Side-chain replacements in a minibinder against a META domain-containing protein

The target is a META domain-containing protein from Corynebacterium yudongzhengii.

Target sequence: MVCAAGLVATACGERPQAEAAIVGPTWTVTDAYREPGAPSALPPTVAGSVTMSFGESSVTATTGCGQLQAVVTFVDAGKPARAQDADALTVEDAELSEAGDCDDSARRVHSLVTEMFAAGETLDFSPQTHGELLISMTTHAVDNPSLRLATL

Starting binder: SLKERIRDTFENSPLEEIFEFLEELKPEESADDVFELAVDVNGSYALQKLMAIRRSAEAKGEEEKAEKYEKRVERLKKAIRERAAQ

All structures and binding effects here come from computation, and none has been measured.

1. We begin by changing the binder's leucine 47 to valine. Leu47 sits in helix 4 and only grazes the target's Leu152. The mutant is predicted to bind far more weakly than the starting design, which remains our incumbent, the best design so far. The model cannot place it on the target with confidence. So marginal a contact hardly explains this, though the shorter, branched valine may disturb the helix.

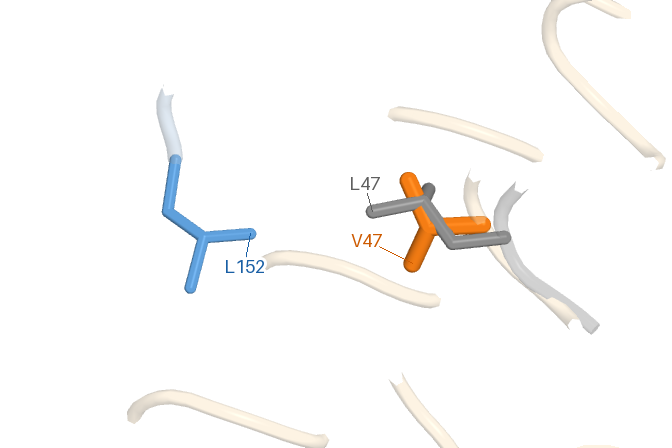
Leucine 47 to valine, overlaid near the target's Leu152, with the old side chain gray, the new one orange and the target blue. These views use one predicted model apiece and draw its polar contacts as dashes; the discussion ignores those that don't recur across predictions.

2. Next we pair two replacements in helix 4, glutamine 48 to arginine and glutamate 58 to tryptophan. Gln48 packs against the target's Thr30 and Leu42 and hydrogen-bonds to the Leu42 backbone, while Glu58 hydrogen-bonds to the target's His130. This mutant underperforms heavily in silico, and we drop it. No reliable complex emerges. Both new side chains are bulkier and could disrupt those bonds, but we cannot divide the blame.

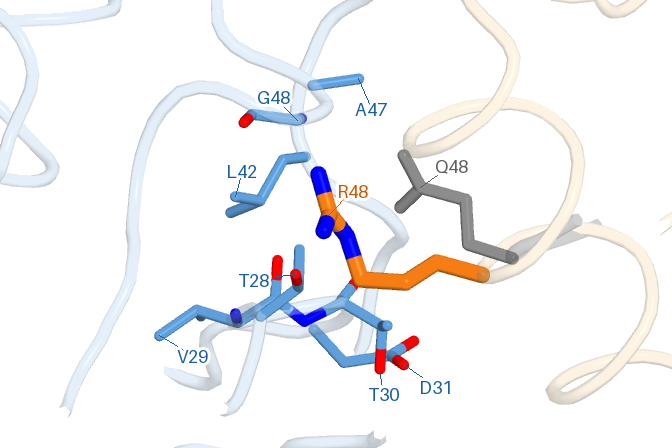
Glutamine 48 to arginine, overlaid near the target's Thr30, Asp31 and Leu42.

3. Now we change only glutamate 58 to methionine, at the position that bonds to the target's His130. The result is a much poorer predicted binder, so Glu58 stays. Its placement is uncertain. Methionine has similar reach but no carboxylate, which suggests that the histidine needs a polar partner here.

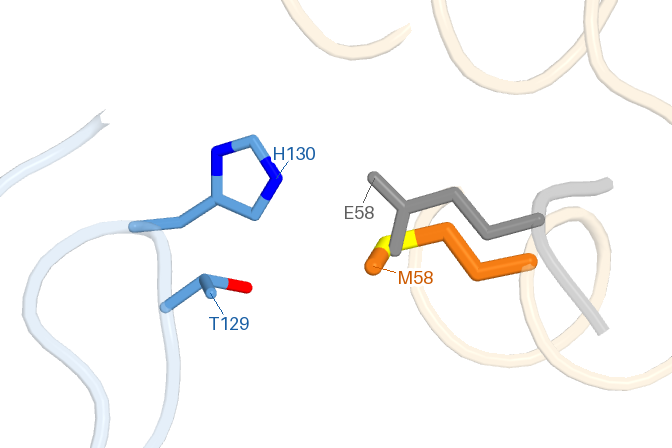
Glutamate 58 to methionine, overlaid near the target's Thr129 and His130.

4. What about glutamine 48 to methionine, where the amide bonds to the backbone of the target's Leu42? Predicted binding is far weaker, and the incumbent stands. Again the model finds no convincing arrangement. Methionine roughly matches glutamine in size but cannot donate a hydrogen bond, so filling the space is probably not enough.

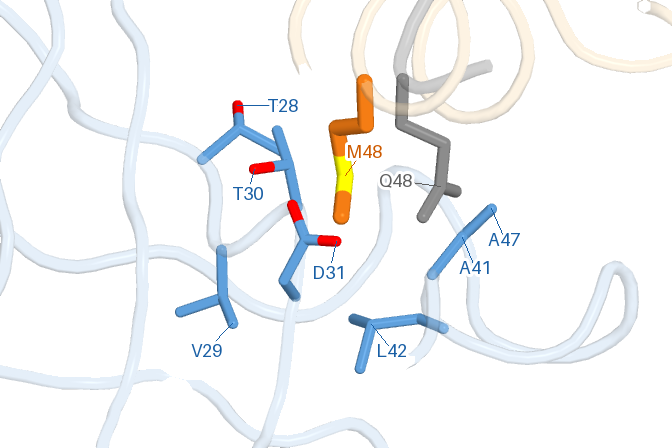
Glutamine 48 to methionine, overlaid near the target's Thr30, Leu42 and Ala47.

5. Also in helix 4, we take tyrosine 45 to valine. The tyrosine rests against Pro44 in a target loop. The mutant underperforms in silico and is set aside. It has no dependable pose. Valine may be too short to reach the loop, or its branching close to the backbone may suit the helix poorly.

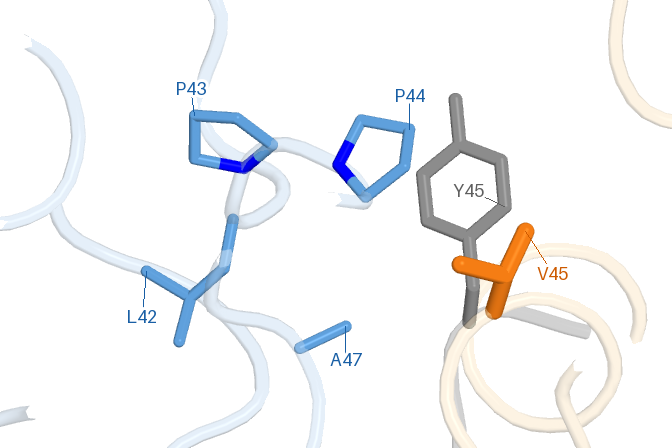
Tyrosine 45 to valine, with the target's Pro43, Pro44 and Ala47.

6. We move to helix 2 and change phenylalanine 19 to tyrosine. Phe19 has no consistent contact with the target. This mutant is predicted to bind more tightly and becomes the incumbent. Tyr19 makes no lasting contact either, but the binder's Gln48 now also packs against the target's Ala47. The added hydroxyl presumably acts indirectly, perhaps by adjusting how the helices sit together.

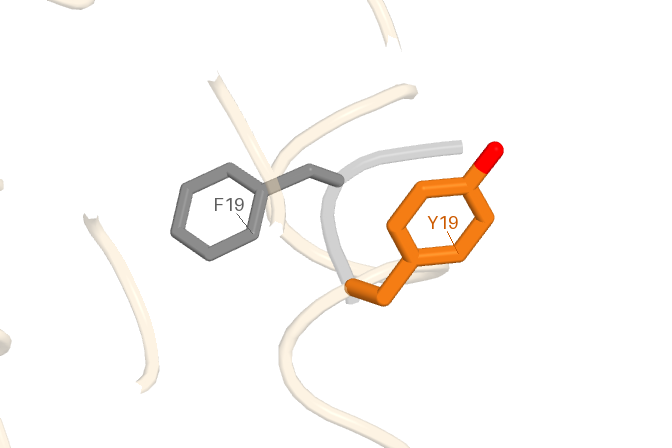
Phenylalanine 19 to tyrosine, with no target residue close enough to draw.

7. With Tyr19 in place, we combine leucine 15 to isoleucine and lysine 77 to arginine. Leu15, in helix 2, brushes the target's Pro44. Lys77, in helix 5, hydrogen-bonds to the backbone of the target's Thr151 and lies against Leu152. In silico the pair underperforms by a wide margin, and neither is kept. The complex is no longer confidently modelled. Isoleucine's branching or arginine's broader tip could be responsible, conservative as both replacements look.

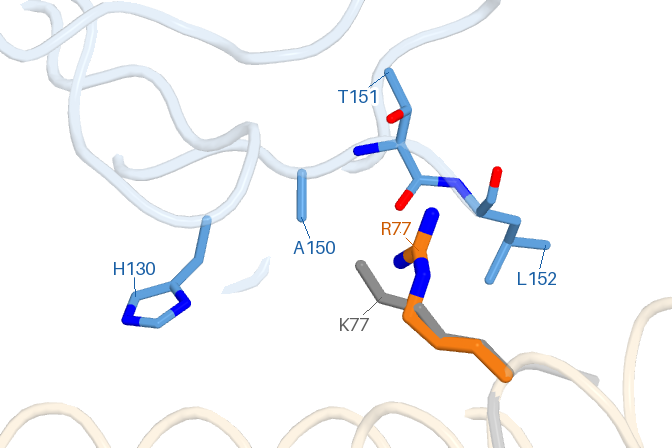
Lysine 77 to arginine, overlaid near the target's Thr151 and Leu152.

8. We return to helix 4 for glutamine 48 to serine. In the incumbent, Gln48 touches the target's Thr30, Leu42 and Ala47 and bonds to the Leu42 backbone. The mutant is a poorer predicted binder, so we keep glutamine. Ser48 bonds to the backbone of the target's Thr30 but loses the packing. That substitute bond may be why serine costs less than methionine did.

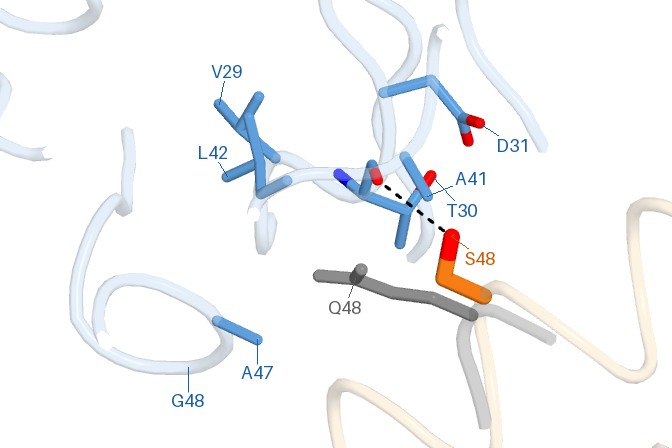
Glutamine 48 to serine, with the target's Thr30, Leu42 and Ala47.

9. In helix 5, we change glutamate 70 to glutamine. Glu70 both hydrogen-bonds to the target's His130 and packs against it. Modelled binding weakens sharply, and the replacement is discarded. There is no trustworthy pose to inspect. Since glutamine preserves the shape and removes the charge, the negative charge seems to be what matters.

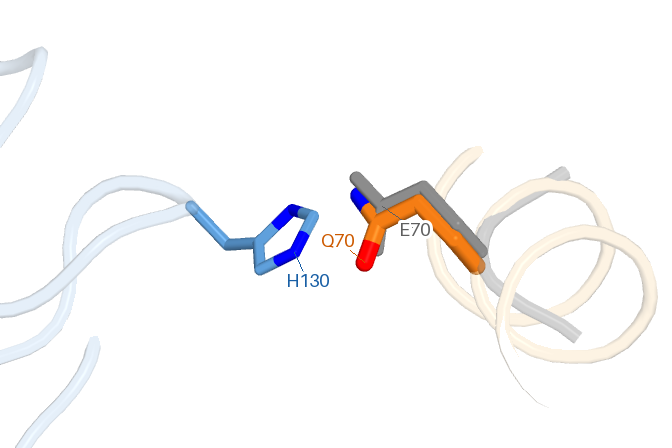
Glutamate 70 to glutamine, overlaid near the target's His130.

10. Here we try glutamine 48 to histidine, replacing the side chain that lies against the target's Thr30, Leu42 and Ala47. The incumbent far outperforms this mutant in silico. The model cannot settle on a placement for it. Histidine can form hydrogen bonds, but its rigid ring probably cannot position them as the flexible glutamine does.

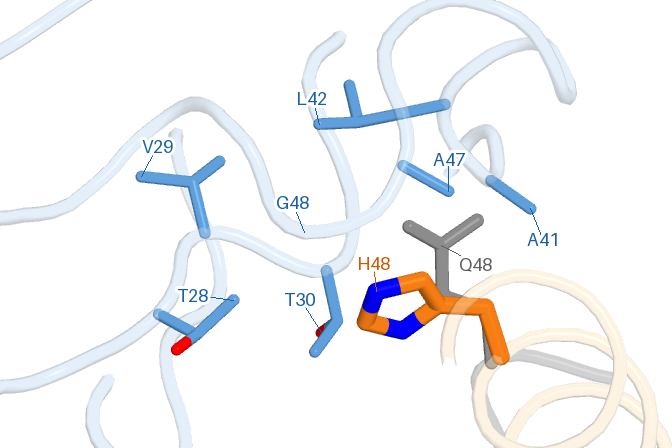
Glutamine 48 to histidine, overlaid near the target's Thr30, Leu42 and Ala47.

11. Our next replacement is serine 44 to glycine, early in helix 4, where the serine packs against the target's Ala47. We get a better predicted binder, and it takes over as the incumbent. Gly44 only skims the target's Ala47 and Gly48, while the binder's Glu58 gains packing against the target's His130. Removing the side chain may let the helix settle more comfortably along the surface.

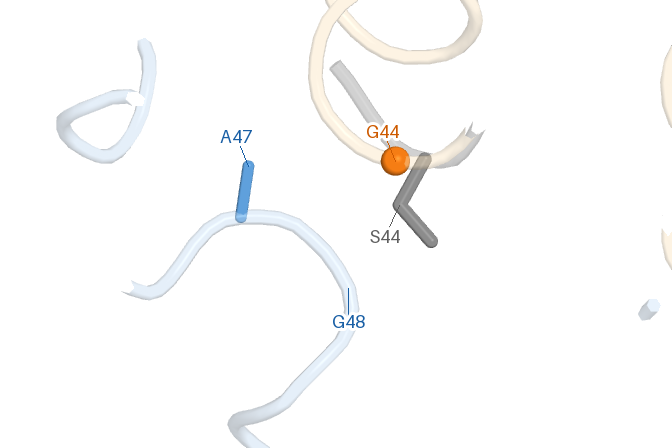
Serine 44 to glycine, with the target's Ala47 and Gly48.

12. Carrying Tyr19 and Gly44, we change glutamate 58 to arginine. Glu58 now both bonds to and packs against the target's His130. The mutant is predicted to bind much more weakly and goes no further. Its binding mode is unresolved. Like methionine, arginine removes the carboxylate, and it offers hydrogen-bond donors where the histidine seems to want an acceptor.

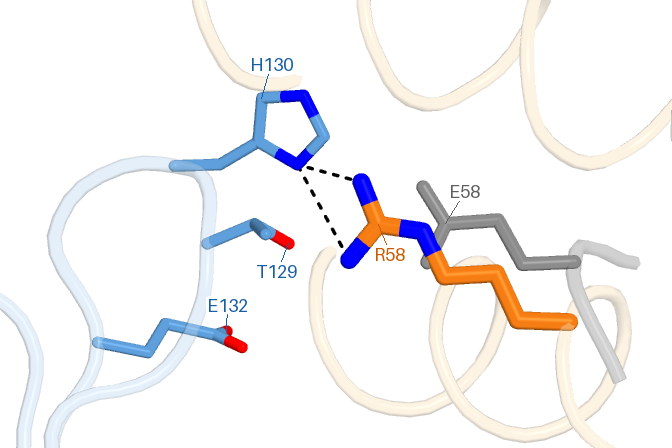
Glutamate 58 to arginine, with the target's Thr129, His130 and Glu132.

13. In helix 2 we make two replacements together, lysine 26 to phenylalanine and proline 27 to glutamate. Neither original residue is in regular contact with the target. This mutant greatly outperforms the incumbent in silico and replaces it. The new residues also lack steady contacts. Elsewhere, the binder's Glu11 gains packing on the target's Pro44, while its Met51 and Ile80 lose theirs on the target's Ala150 and Leu152, respectively. These shifts do not readily explain the gain. Removing proline might steady the helix, or phenylalanine might improve internal packing, but neither replacement is tested alone.

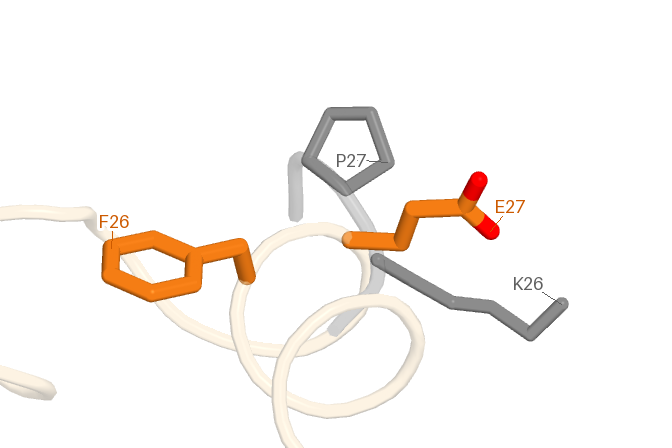
Lysine 26 to phenylalanine and proline 27 to glutamate, with no target residue close enough to draw.

14. From that design, we change asparagine 42 to valine and glutamine 48 to leucine. Asn42, in a binder loop, bonds to the backbone of the target's Pro44, and Gln48 still bonds to that of the target's Leu42. This is a far poorer predicted binder, and both replacements are dropped. No credible pose is found. Neither new side chain can hydrogen-bond, a likely cause, although we cannot isolate the role of Asn42.

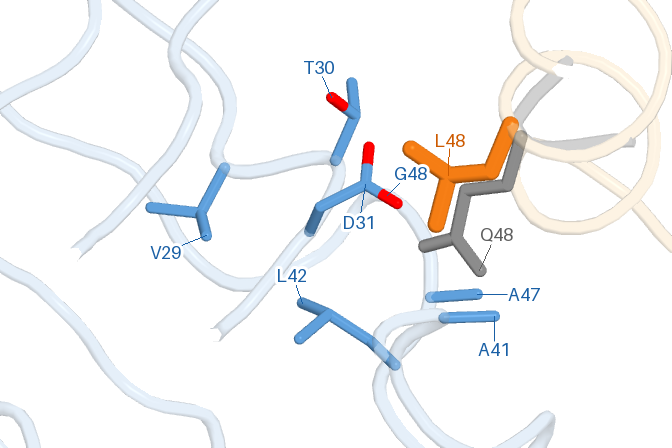
Glutamine 48 to leucine, overlaid near the target's Thr30, Leu42 and Ala47.

15. Now we reverse a charge, taking glutamate 70 to lysine where it bonds to and packs against the target's His130. The mutant underperforms severely in silico, so Glu70 remains. Lys70 still touches the histidine, but without the hydrogen bond. The binder shifts, and its Glu11 and Glu58 lose their packing on the target's Pro44 and His130, respectively. As with glutamine, the missing carboxylate is the likely cause.

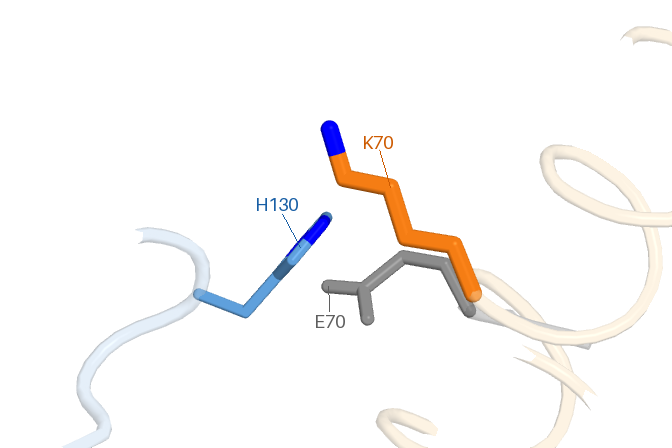
Glutamate 70 to lysine, with the target's His130.

16. At the same contact with the target's His130, we try glutamate 70 to arginine. Binding is predicted to be much weaker, leaving the incumbent unchanged. Arg70 lies against the histidine without bonding to it. Together, glutamine, lysine and arginine suggest that this position needs an acid.

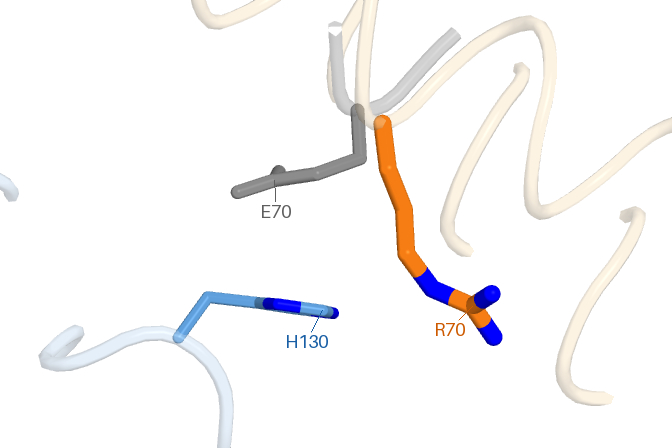
Glutamate 70 to arginine, with the target's His130.

17. We then combine glutamate 58 to leucine with arginine 81 to methionine. Glu58 bonds to and packs against the target's His130, and Arg81, in helix 5, leans on the target's Leu152. The combination is a much poorer predicted binder and is not retained. Met81 keeps its contact, but Leu58 hardly reaches the histidine. The binder's Glu11 and Met51 also lose their packing on the target's Pro44 and Thr30, respectively. Earlier mutants make position 58 the main suspect, without clearing Met81.

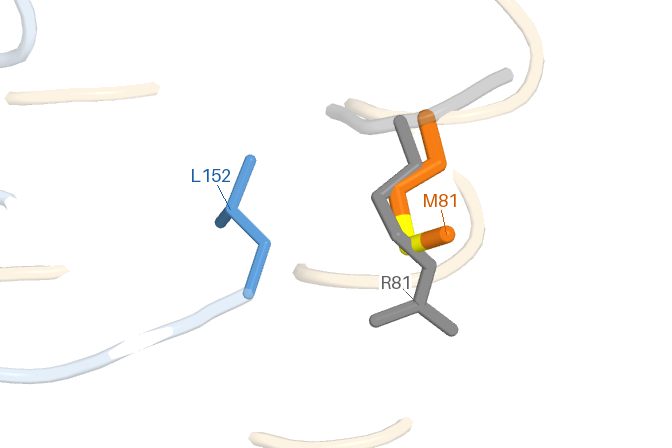
Arginine 81 to methionine, with the target's Leu152.

18. We change tyrosine 45 to glutamate, where the ring now covers the target's Pro43, Pro44 and Ala47. Predicted binding is about the same, and the incumbent keeps its place. Glu45 touches Pro44 and Ala47 only lightly. Meanwhile the binder's Gln48 leaves the target's Leu42, bonding to Asp31 and packing against Asp31 and Ala41, which may compensate. The ring thus seems dispensable here. Valine's earlier loss, in a different background, may reflect its shortness or branching.

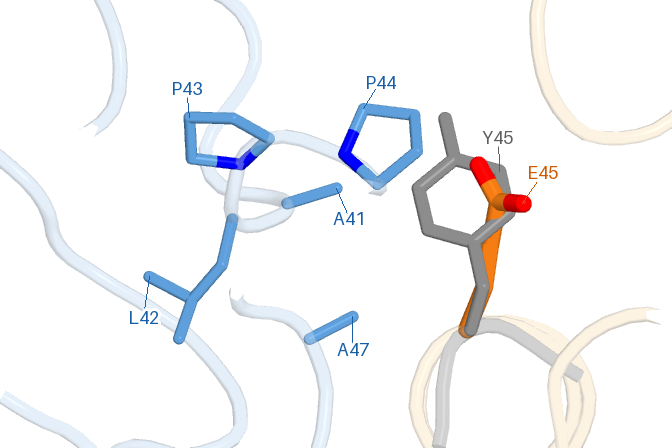
Tyrosine 45 to glutamate, with the target's Pro43, Pro44 and Ala47.

The best design overall is mutant 13, which carries Tyr19, Phe26, Glu27 and Gly44. It is predicted to bind far more tightly than the starting design, and its interface is modelled with confidence.

Final binder: SLKERIRDTFENSPLEEIYEFLEELFEEESADDVFELAVDVNGGYALQKLMAIRRSAEAKGEEEKAEKYEKRVERLKKAIRERAAQ

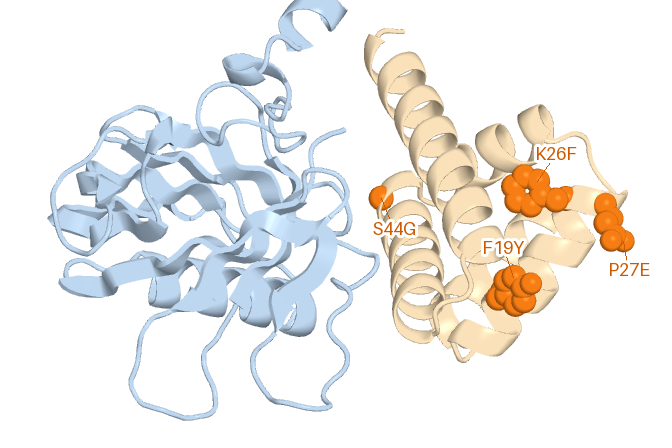
The final complex, with the target pale blue, the binder pale orange and the side chains that differ from the start as orange spheres.

So what does this target want? The predictions favor glutamates at binder positions 58 and 70, both hydrogen-bonding to the target's His130. They also favor glutamine at 48, whose flexible amide can both pack and bond near the target's Thr30 and Leu42. Beside the target's Ala47, they prefer glycine to serine at binder position 44.

Other contacts are less well tested. The binder's Glu11, Asn42 and Tyr45 meet the target loop around Pro44, and its Met51 rests on the target's Thr30. Its Arg54 and Arg55 form salt bridges with the target's Glu132 and Asp31, respectively, and its Lys77 and Arg81 lie against the target's Leu152.

The predictions argue against removing either acid beside His130, putting a hydrophobic, bulky or short side chain at binder position 48, or placing valine at 45 or 47. They favor keeping the polar contacts intact and looking beyond the interface as well, since the largest predicted gain comes from a pair of helix 2 residues with no steady contact with the target.